Designing a minibinder against a Streptomyces DUF3710 domain-containing protein

Target sequence: MSPIAAGGPALFLGDDTPCVALVRPELDVNDPGLRLAAEQAGVTPEEFAGESGVWQVMADRTDGEGRTFELPELTDDEAAVFADELLYALAGAGDAELELADGIIVLSVTRAGDDRVSLSARVVPPAGSEEPGSQTGPLDVELGTLAVAEVREHVVEFHRSVA

Starting binder, 66 residues: MTAREKAEAYASSSEGIGRMLFALFMKQLREKGLLEELSEEEIEARLEVVVAANPEYFEDVDYFPR

Predicted starting complex, target first:
């Protein structure tokens, strides 16, 4: 049995921990379980998986607190706009605050010298995205002071993957 | 473990896949207006079929609406 999900666009902000990751796994429309789920939803497997699939968010802090949730309404176009706005902020001399998914993710970009930026994020899992036992509520993540060139390179690659 | 490895492991895990299937199922019902048209019991019945076909992805979590 092939994995139902593999690969896809991924953006990693921060380090390995702390990190805010935004990923969209590519779904296998030939998977029998996916096909049955589509049937029960009244759509074809291709419509069920959609062009954008399902974006997932993982946020981890160094103290061990984190959030993991899905953003089924988020599109690749919205992710691409966010990436483009982030590239613009990284090129600028000042500070910026960027939003994704109607404020579910808010990223603050602060200059920390000519070639470094300080990133912090607030993630707010959507109402109804929670499962019993899941961590919930807003989370603020300090992502650290990072080299602009390295962040820019990664965001360019991410932008290409969703544009 | 790197952030990429963690994200990939989650997306490939039983929990991650189950949450993706659930999110897509509910999204499609919402887009077709069926969340408003169907009763809670009808939605649960359809979801039970999805869960039964995907037991490895839904073993330990109650996905039914409350």
């Amino acid at each position: 049995m092939s994995p139902i999900a593999a690969g896809g666009p991924a953006l990693f902000l921060g380090d390995d921990t702390p990190c805010v990751a935004l990923v969209r796994p590519e779904l296998d429309v030939n998977d029998p379980g996916l096909r049955l789920a589509a049937e029960q939803a009244g759509v074809t497997p291709e419509e069920f998986a959609g062009e954008s699939g399902v974006w997932q968010v993982m946020a981890d802090r160094t103290d061990g607190e984190g959030r993991t949730f899905e953003l089924p309404e988020l599109t690749d176009d919205e992710a691409a706009v966010f990436a483009d706005e982030l590239l613009y902020a990284l090129a600028g001399a000042g500070d910026a605050e960027l939003e994704l998914a109607d404020g579910i993710i808010v990223l603050s970009v602060t200059r920390a010298g000519d070639d470094r930026v300080s990133l912090s994020a607030r993630v707010v899992p959507p109402a109804g995205s929670e499962e019993p036992g899941s961590q919930t509520g807003p989370l603020d993540v300090e992502l650290g002071t990072l080299a602009v060139a390295e962040v820019r390179e990664h965001v360019v690659e991410f932008h290409r993957s969703v544009a | 473990m790197t952030a990429r490895e963690k994200a990939e492991a989650y997306a490939s895990s039983s929990e991650g896949i189950g949450r993706m299937l659930f999110a897509l199922f509910m999204k499609q019902l919402r887009e077709k207006g069926l969340l408003e048209e169907l009763s809670e019991e009808e939605i649960e019945a359809r979801l039970e079929v999805v869960v039964a076909a995907n037991p490895e992805y839904f073993e330990d979590v109650d996905y039914f609406p409350r």

The binder starts with helix 1 on the target's strands around F12 and M58, helix 2 across target P25, F48, V54 and E70, and helix 3 against the target helix bearing L36 and Q40. Every verdict on binding comes from evaluating predicted structures, so structures and outcomes alike are computed, not measured. Each step makes one or more replacements in the parent, the best binder so far, and these carry forward only if predicted binding improves.

1. I17H: keep or toss, binding-wise? Either; predicted binding is about the same, so the parent stands. In helix 2, the isoleucine rests against target I4. Histidine keeps that contact and reaches target P3, as does binder Y57, but the wider coverage of the target's N-terminal loop brings no clear benefit.

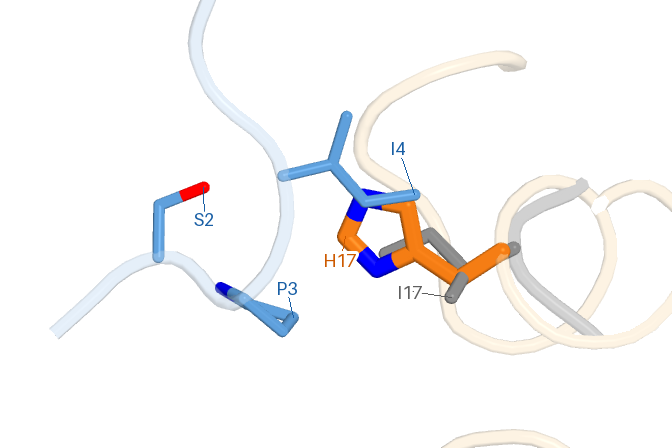
I17H beside target S2, P3 and I4, with the old side chain in gray, the new one in orange and target residues in blue. Each close-up shows one of several predicted models, with close polar atoms joined by dashes; the text goes by what most predictions agree on, which may be fewer bonds.

2. If R19S were made, would binding to the target suffer? No, it is predicted to hold steady. This helix 2 arginine hydrogen-bonds to the backbone of target T68 and lies against target E70 and E131. Serine instead hydrogen-bonds to both glutamates, while binder Y10 loses its bond to target E70. The exchange appears roughly even.

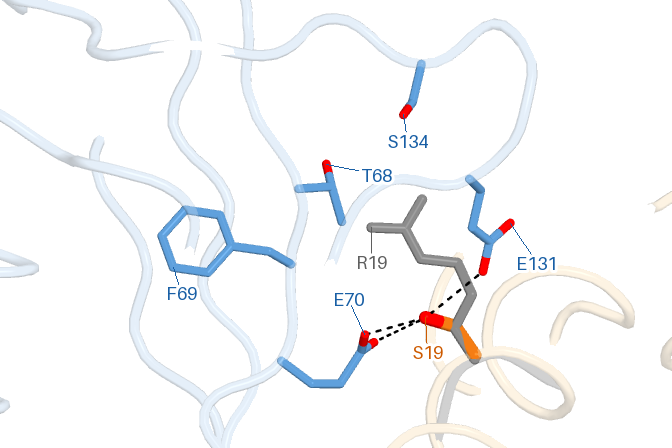
R19S with target T68, E70 and E131.

3. What does R66H do to affinity for the target? It leaves predicted affinity essentially unchanged. Neither side chain makes a lasting target contact from the binder's C-terminal loop. Binder R19 gains a hydrogen bond to the backbone of target S129, to no evident effect.

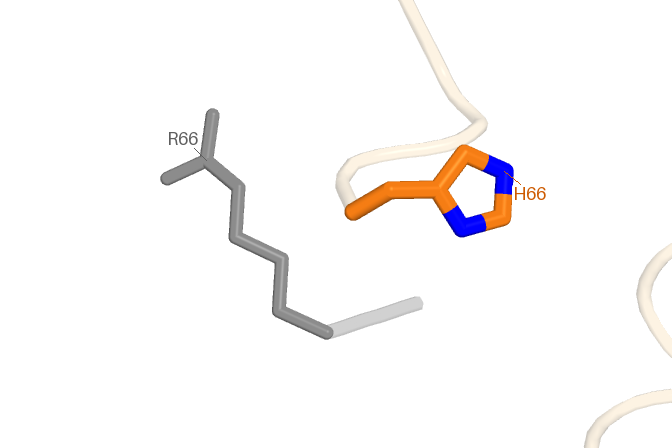
R66H, with the old binder laid onto the new pose and no target residue near enough to draw.

4. Is D62E one to keep or toss? Either, as modelled binding is unaffected. The loop aspartate only grazes target P132. Glutamate, with the same charge and one more methylene, settles against that proline, but the contact seems too peripheral to matter.

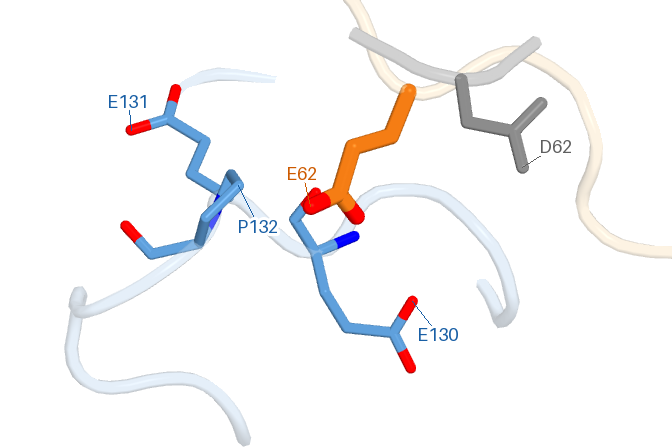
D62E near target E130, E131 and P132, with the old binder laid onto the new pose.

5. If A3H, K6W and L34K were made together, would binding suffer? No, it is expected to hold steady. In helix 1, H3 retains alanine's contacts with target F12 and D16, and trades target C19 for D15. W6 gives up lysine's hydrogen bonds to target D16 and T17 and its salt bridge to target D60, lying against target F12 and M58 instead. Binder loop position 34 has no steady contact either way. New nonpolar packing may offset the lost polar bonds.

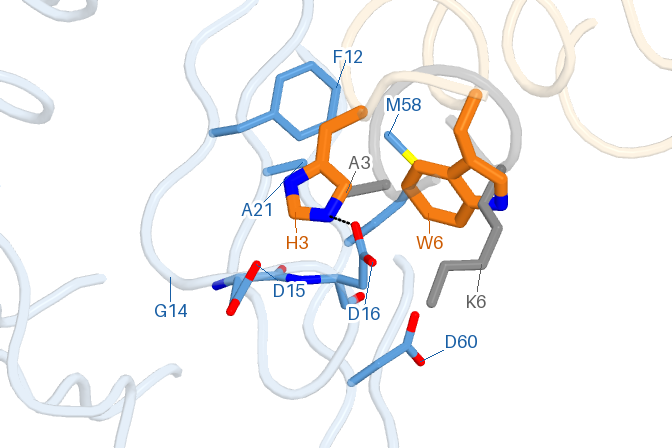
A3H and K6W with target F12, D15, D16, M58 and D60.

6. What happens to affinity with D62H? In the prediction, it stays about the same. Histidine, like aspartate, merely brushes target P132. Together with step 4, this suggests that the loop position contributes little, with or without a negative charge.

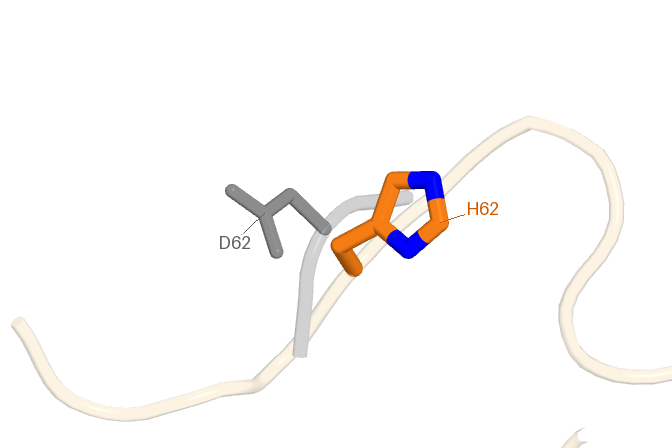
D62H, with no target residue close enough to show.

7. F25L: keep or toss? Either; computed binding hardly moves. From helix 2, leucine touches target Q40, A41 and F48 just as phenylalanine does, and binder L24 adds a contact with target G53. A nonpolar side chain seems sufficient here without an aromatic ring.

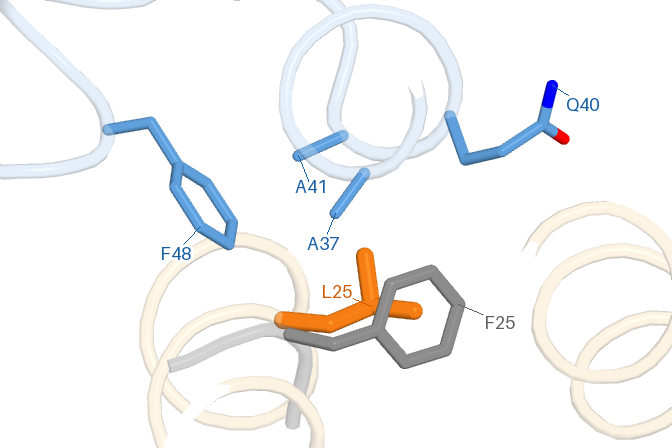
F25L with target A37, Q40, A41 and F48.

8. Would binding suffer with Y63W? No, predicted binding holds steady. The loop tyrosine leans on target E131, whereas the larger tryptophan finds no stable partner. Binder E15 now touches that glutamate and binder R19 bonds to the backbone of target S129, which may compensate.

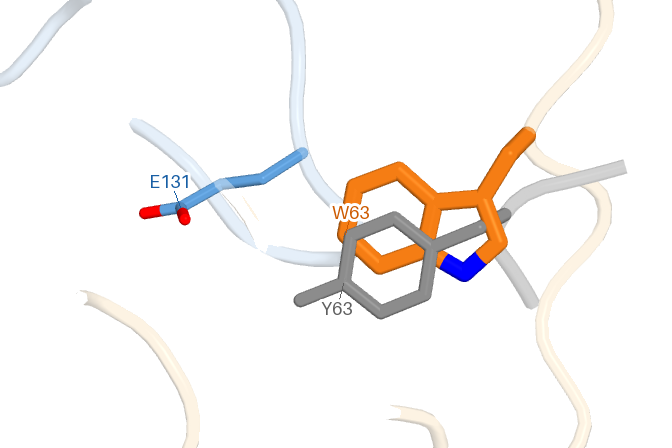
Y63W with target E131.

9. What do I17M, R46K and R66M together do to affinity? They leave it much the same in the model. In helix 2, M17 adds target P3 to isoleucine's contact with target I4, as histidine does in step 1. In helix 3, K46 preserves arginine's positive charge and its hydrogen bond to the backbone of target Q40. The binder's terminal position 66 remains unengaged.

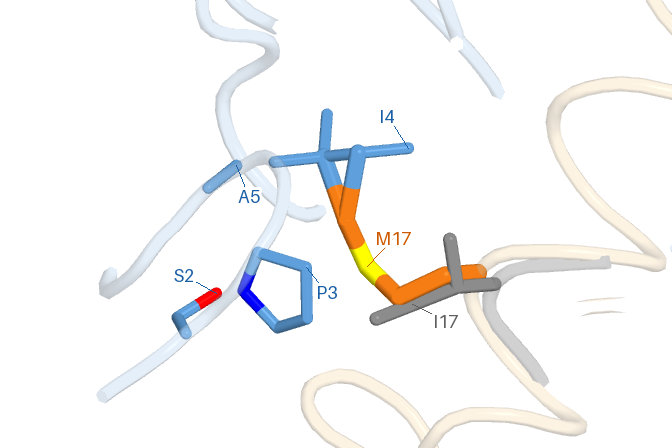
I17M with target S2, P3, I4 and A5.

10. A23R, L24F and R46H: keep or toss? Toss; predicted binding is far worse. In the parent's helix 2, A23 sits against target E70 and P72, and L24 against target F48 and V54, while R46 of helix 3 bonds to the backbone of target Q40. The variant cannot be placed reliably on the target, so its contacts are unknown. Larger side chains may crowd helix 2 off its site, but no single replacement can be blamed.

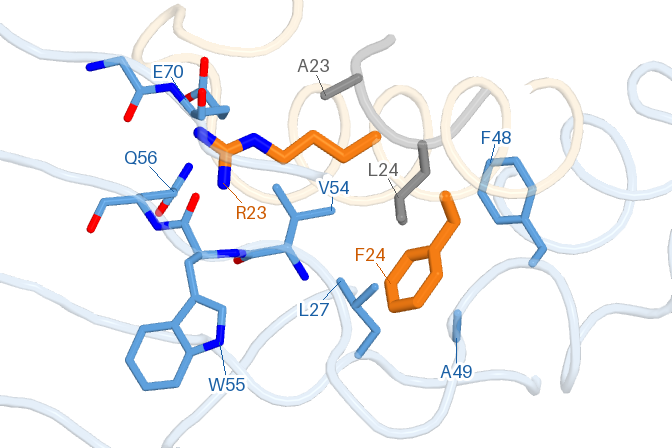
L24F and A23R, with the variant laid onto the parent's pose beside target L27, F48, V54 and E70.

11. If A11L were made, would binding suffer? No, it is predicted to improve, and this becomes the parent. The helix 1 alanine touches only target P25, while leucine spans target I4, P25 and M58, probably filling spare nonpolar space. Elsewhere, binder A7 meets target M58 and binder R19 forms a salt bridge with target E131, although binder Y10 loses its hydrogen bond to target E70.

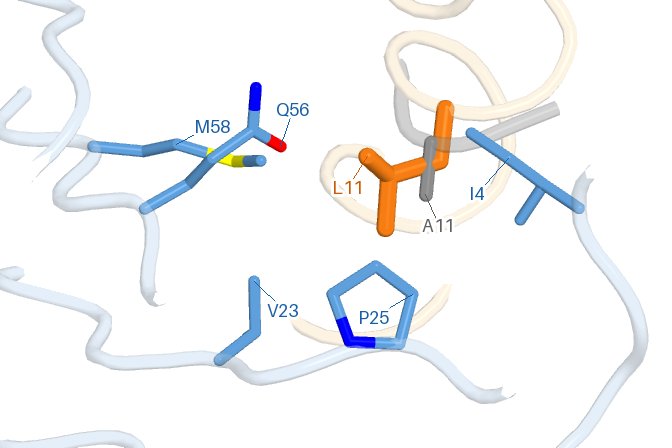
A11L with target I4, V23, P25, Q56 and M58.

12. What does Q28H do to affinity? It raises predicted affinity and joins A11L in the parent. Going into this step, the helix 2 glutamine touches only target F48. Histidine lies against target V43 and F48 and hydrogen-bonds to the backbones of target E47 and F48. Its ring offers both a flat face and polar nitrogens, which may outweigh binder F25 losing touch with target F48.

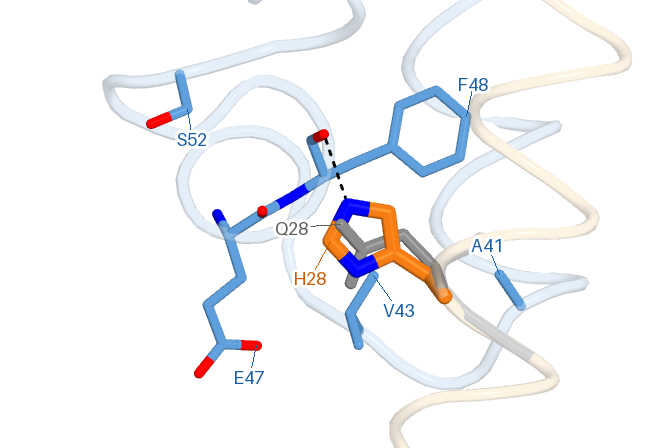
Q28H with target A41, V43, E47 and F48.

13. M20R: keep or toss, binding-wise? Toss; modelled binding worsens greatly. The helix 2 methionine nestles among target I4, P25, V54 and Q56. Arginine loses target I4 and adds a hydrogen bond to target Q56, while binder I17 and L21 let go of target P3. Burying a charge in this largely nonpolar patch probably costs much more than the bond repays.

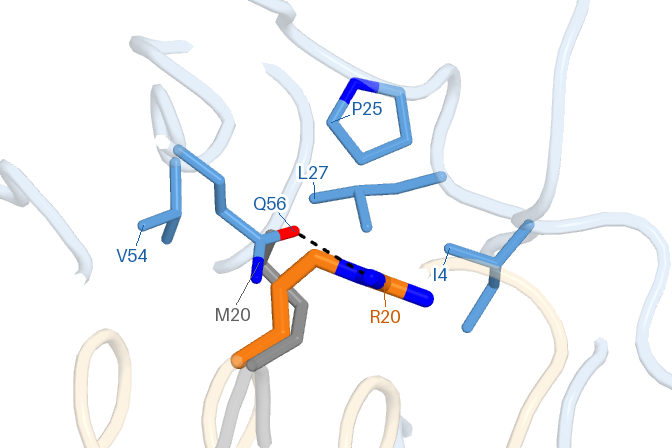
M20R with target I4, P25, L27, V54 and Q56.

14. If D60N were made, would binding suffer? No, it is computed to hold steady. Neither the acid nor the amide engages the target from this binder loop. Binder R19 loses a hydrogen bond to target S129 and binder V61 parts from target E131, at no apparent cost.

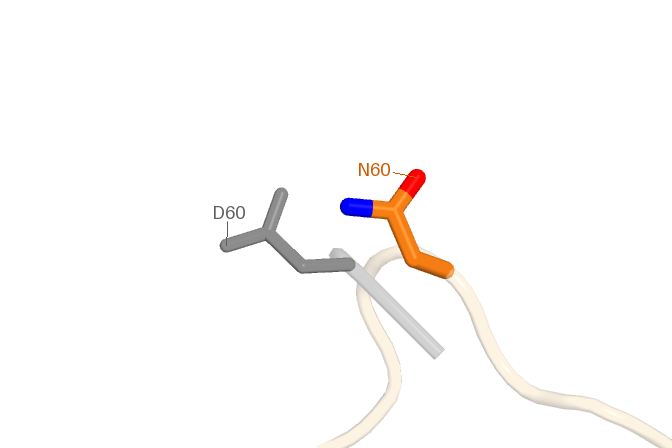
D60N, with no target residue within drawing range.

15. What does E31R do to affinity for the target? It leaves expected affinity about where it is. Neither glutamate nor arginine holds a target contact from this spot late in helix 2, so the reversed charge has no direct partner. Packing around target P3, I4 and A5 shifts without a net benefit.

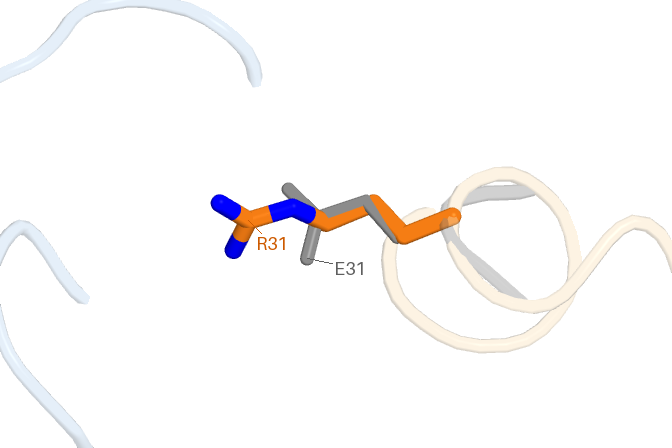
E31R, with no target residue near enough to appear.

16. E31R, K32R and P65I together: keep or toss? Keep; predicted binding improves, and all three enter the parent. In helix 2, the previously unengaged position 31 now forms a salt bridge with target E73. Binder R32 retains lysine's contact with target V43 and adds a hydrogen bond to the backbone of target G42. Binder loop position 65 has no steady contact before or after. The new polar bonds are a plausible cause, but E31R alone is neutral and the other replacements are not tested separately.

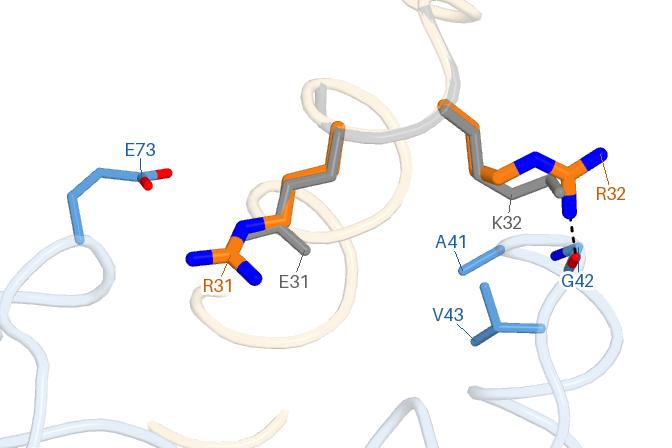
K32R and E31R with target A41, G42, V43 and E73.

17. Would binding suffer if A7R were made? Yes, it is predicted to suffer. The helix 1 alanine fits against target F12 and M58. Arginine keeps both, adds target V23 and bonds to the backbone of target G7, but binder K6 loses its hydrogen bond to target D16. A long, charged side chain probably suits this nonpolar surface poorly despite its extra contacts.

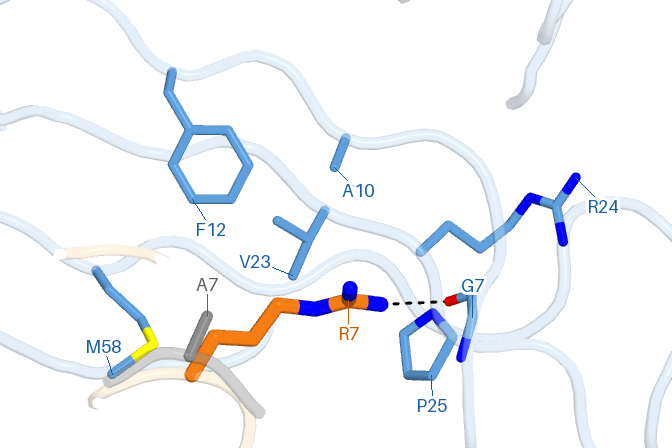
A7R with target G7, F12, V23 and M58.

18. What do A3S, G16K and R32A together do to affinity? They lower it in the prediction. In helix 1, A3 sits against target F12, D16 and C19, whereas serine only skims target A10, F12, H154 and E157. Binder T2 and K6 also lose their hold on the target's D16 loop. In helix 2, K16 reaches target M58 where glycine just grazes target Q56, and A32 forfeits arginine's contacts with target G42 and V43. Losses in either helix could explain the decline, but the replacements' effects cannot be separated.

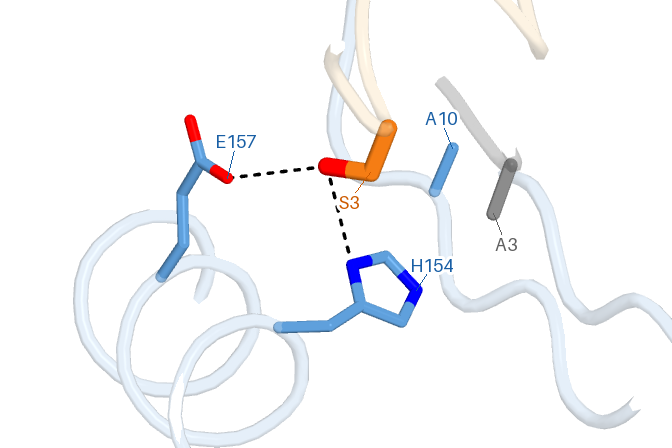
A3S near target A10, H154 and E157, with the old binder laid onto the new pose.

The best design comes from step 16. It carries A11L, Q28H, E31R, K32R and P65I, has a confidently modelled interface, and is predicted to bind far better than the starting binder.

Final sequence: MTAREKAEAYLSSSEGIGRMLFALFMKHLRRRGLLEELSEEEIEARLEVVVAANPEYFEDVDYFIR

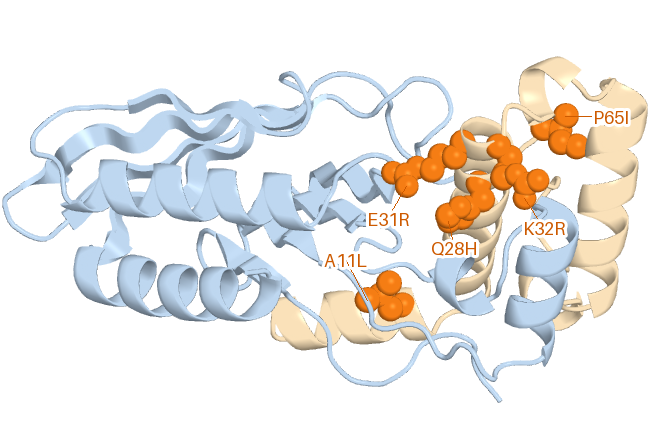
The whole final complex, with the target in pale blue, the binder in pale orange and side chains that differ from the start as orange spheres.

For this target, the predictions favor a nonpolar core. Binder A3 and A7 lie close against target F12, binder L11 spans target I4, P25 and M58, and binder M20 and L24 cover target L27 and V54. Leucine does better than alanine at binder position 11, while position 25 accepts leucine or phenylalanine, and position 17 accepts isoleucine, methionine or histidine.

Around that core, they favor polar side chains that reach the target's backbone or acidic groups. Binder H28 bonds to the backbone at target E47 and F48. Binder R31 and R32, beneficial as a set with I65, meet target E73 and G42. Either arginine or lysine at binder position 46 bonds to target Q40.

The predictions argue against arginine at binder positions 7 and 20. Combined replacements also suggest caution about enlarging binder positions 23 and 24 or giving up the contacts of positions 3 and 32. The single replacements tried at binder loop positions 60, 62, 63 and 66 offer little, so the favored design rests on well-fitted nonpolar helix faces with polar bonds along their edges.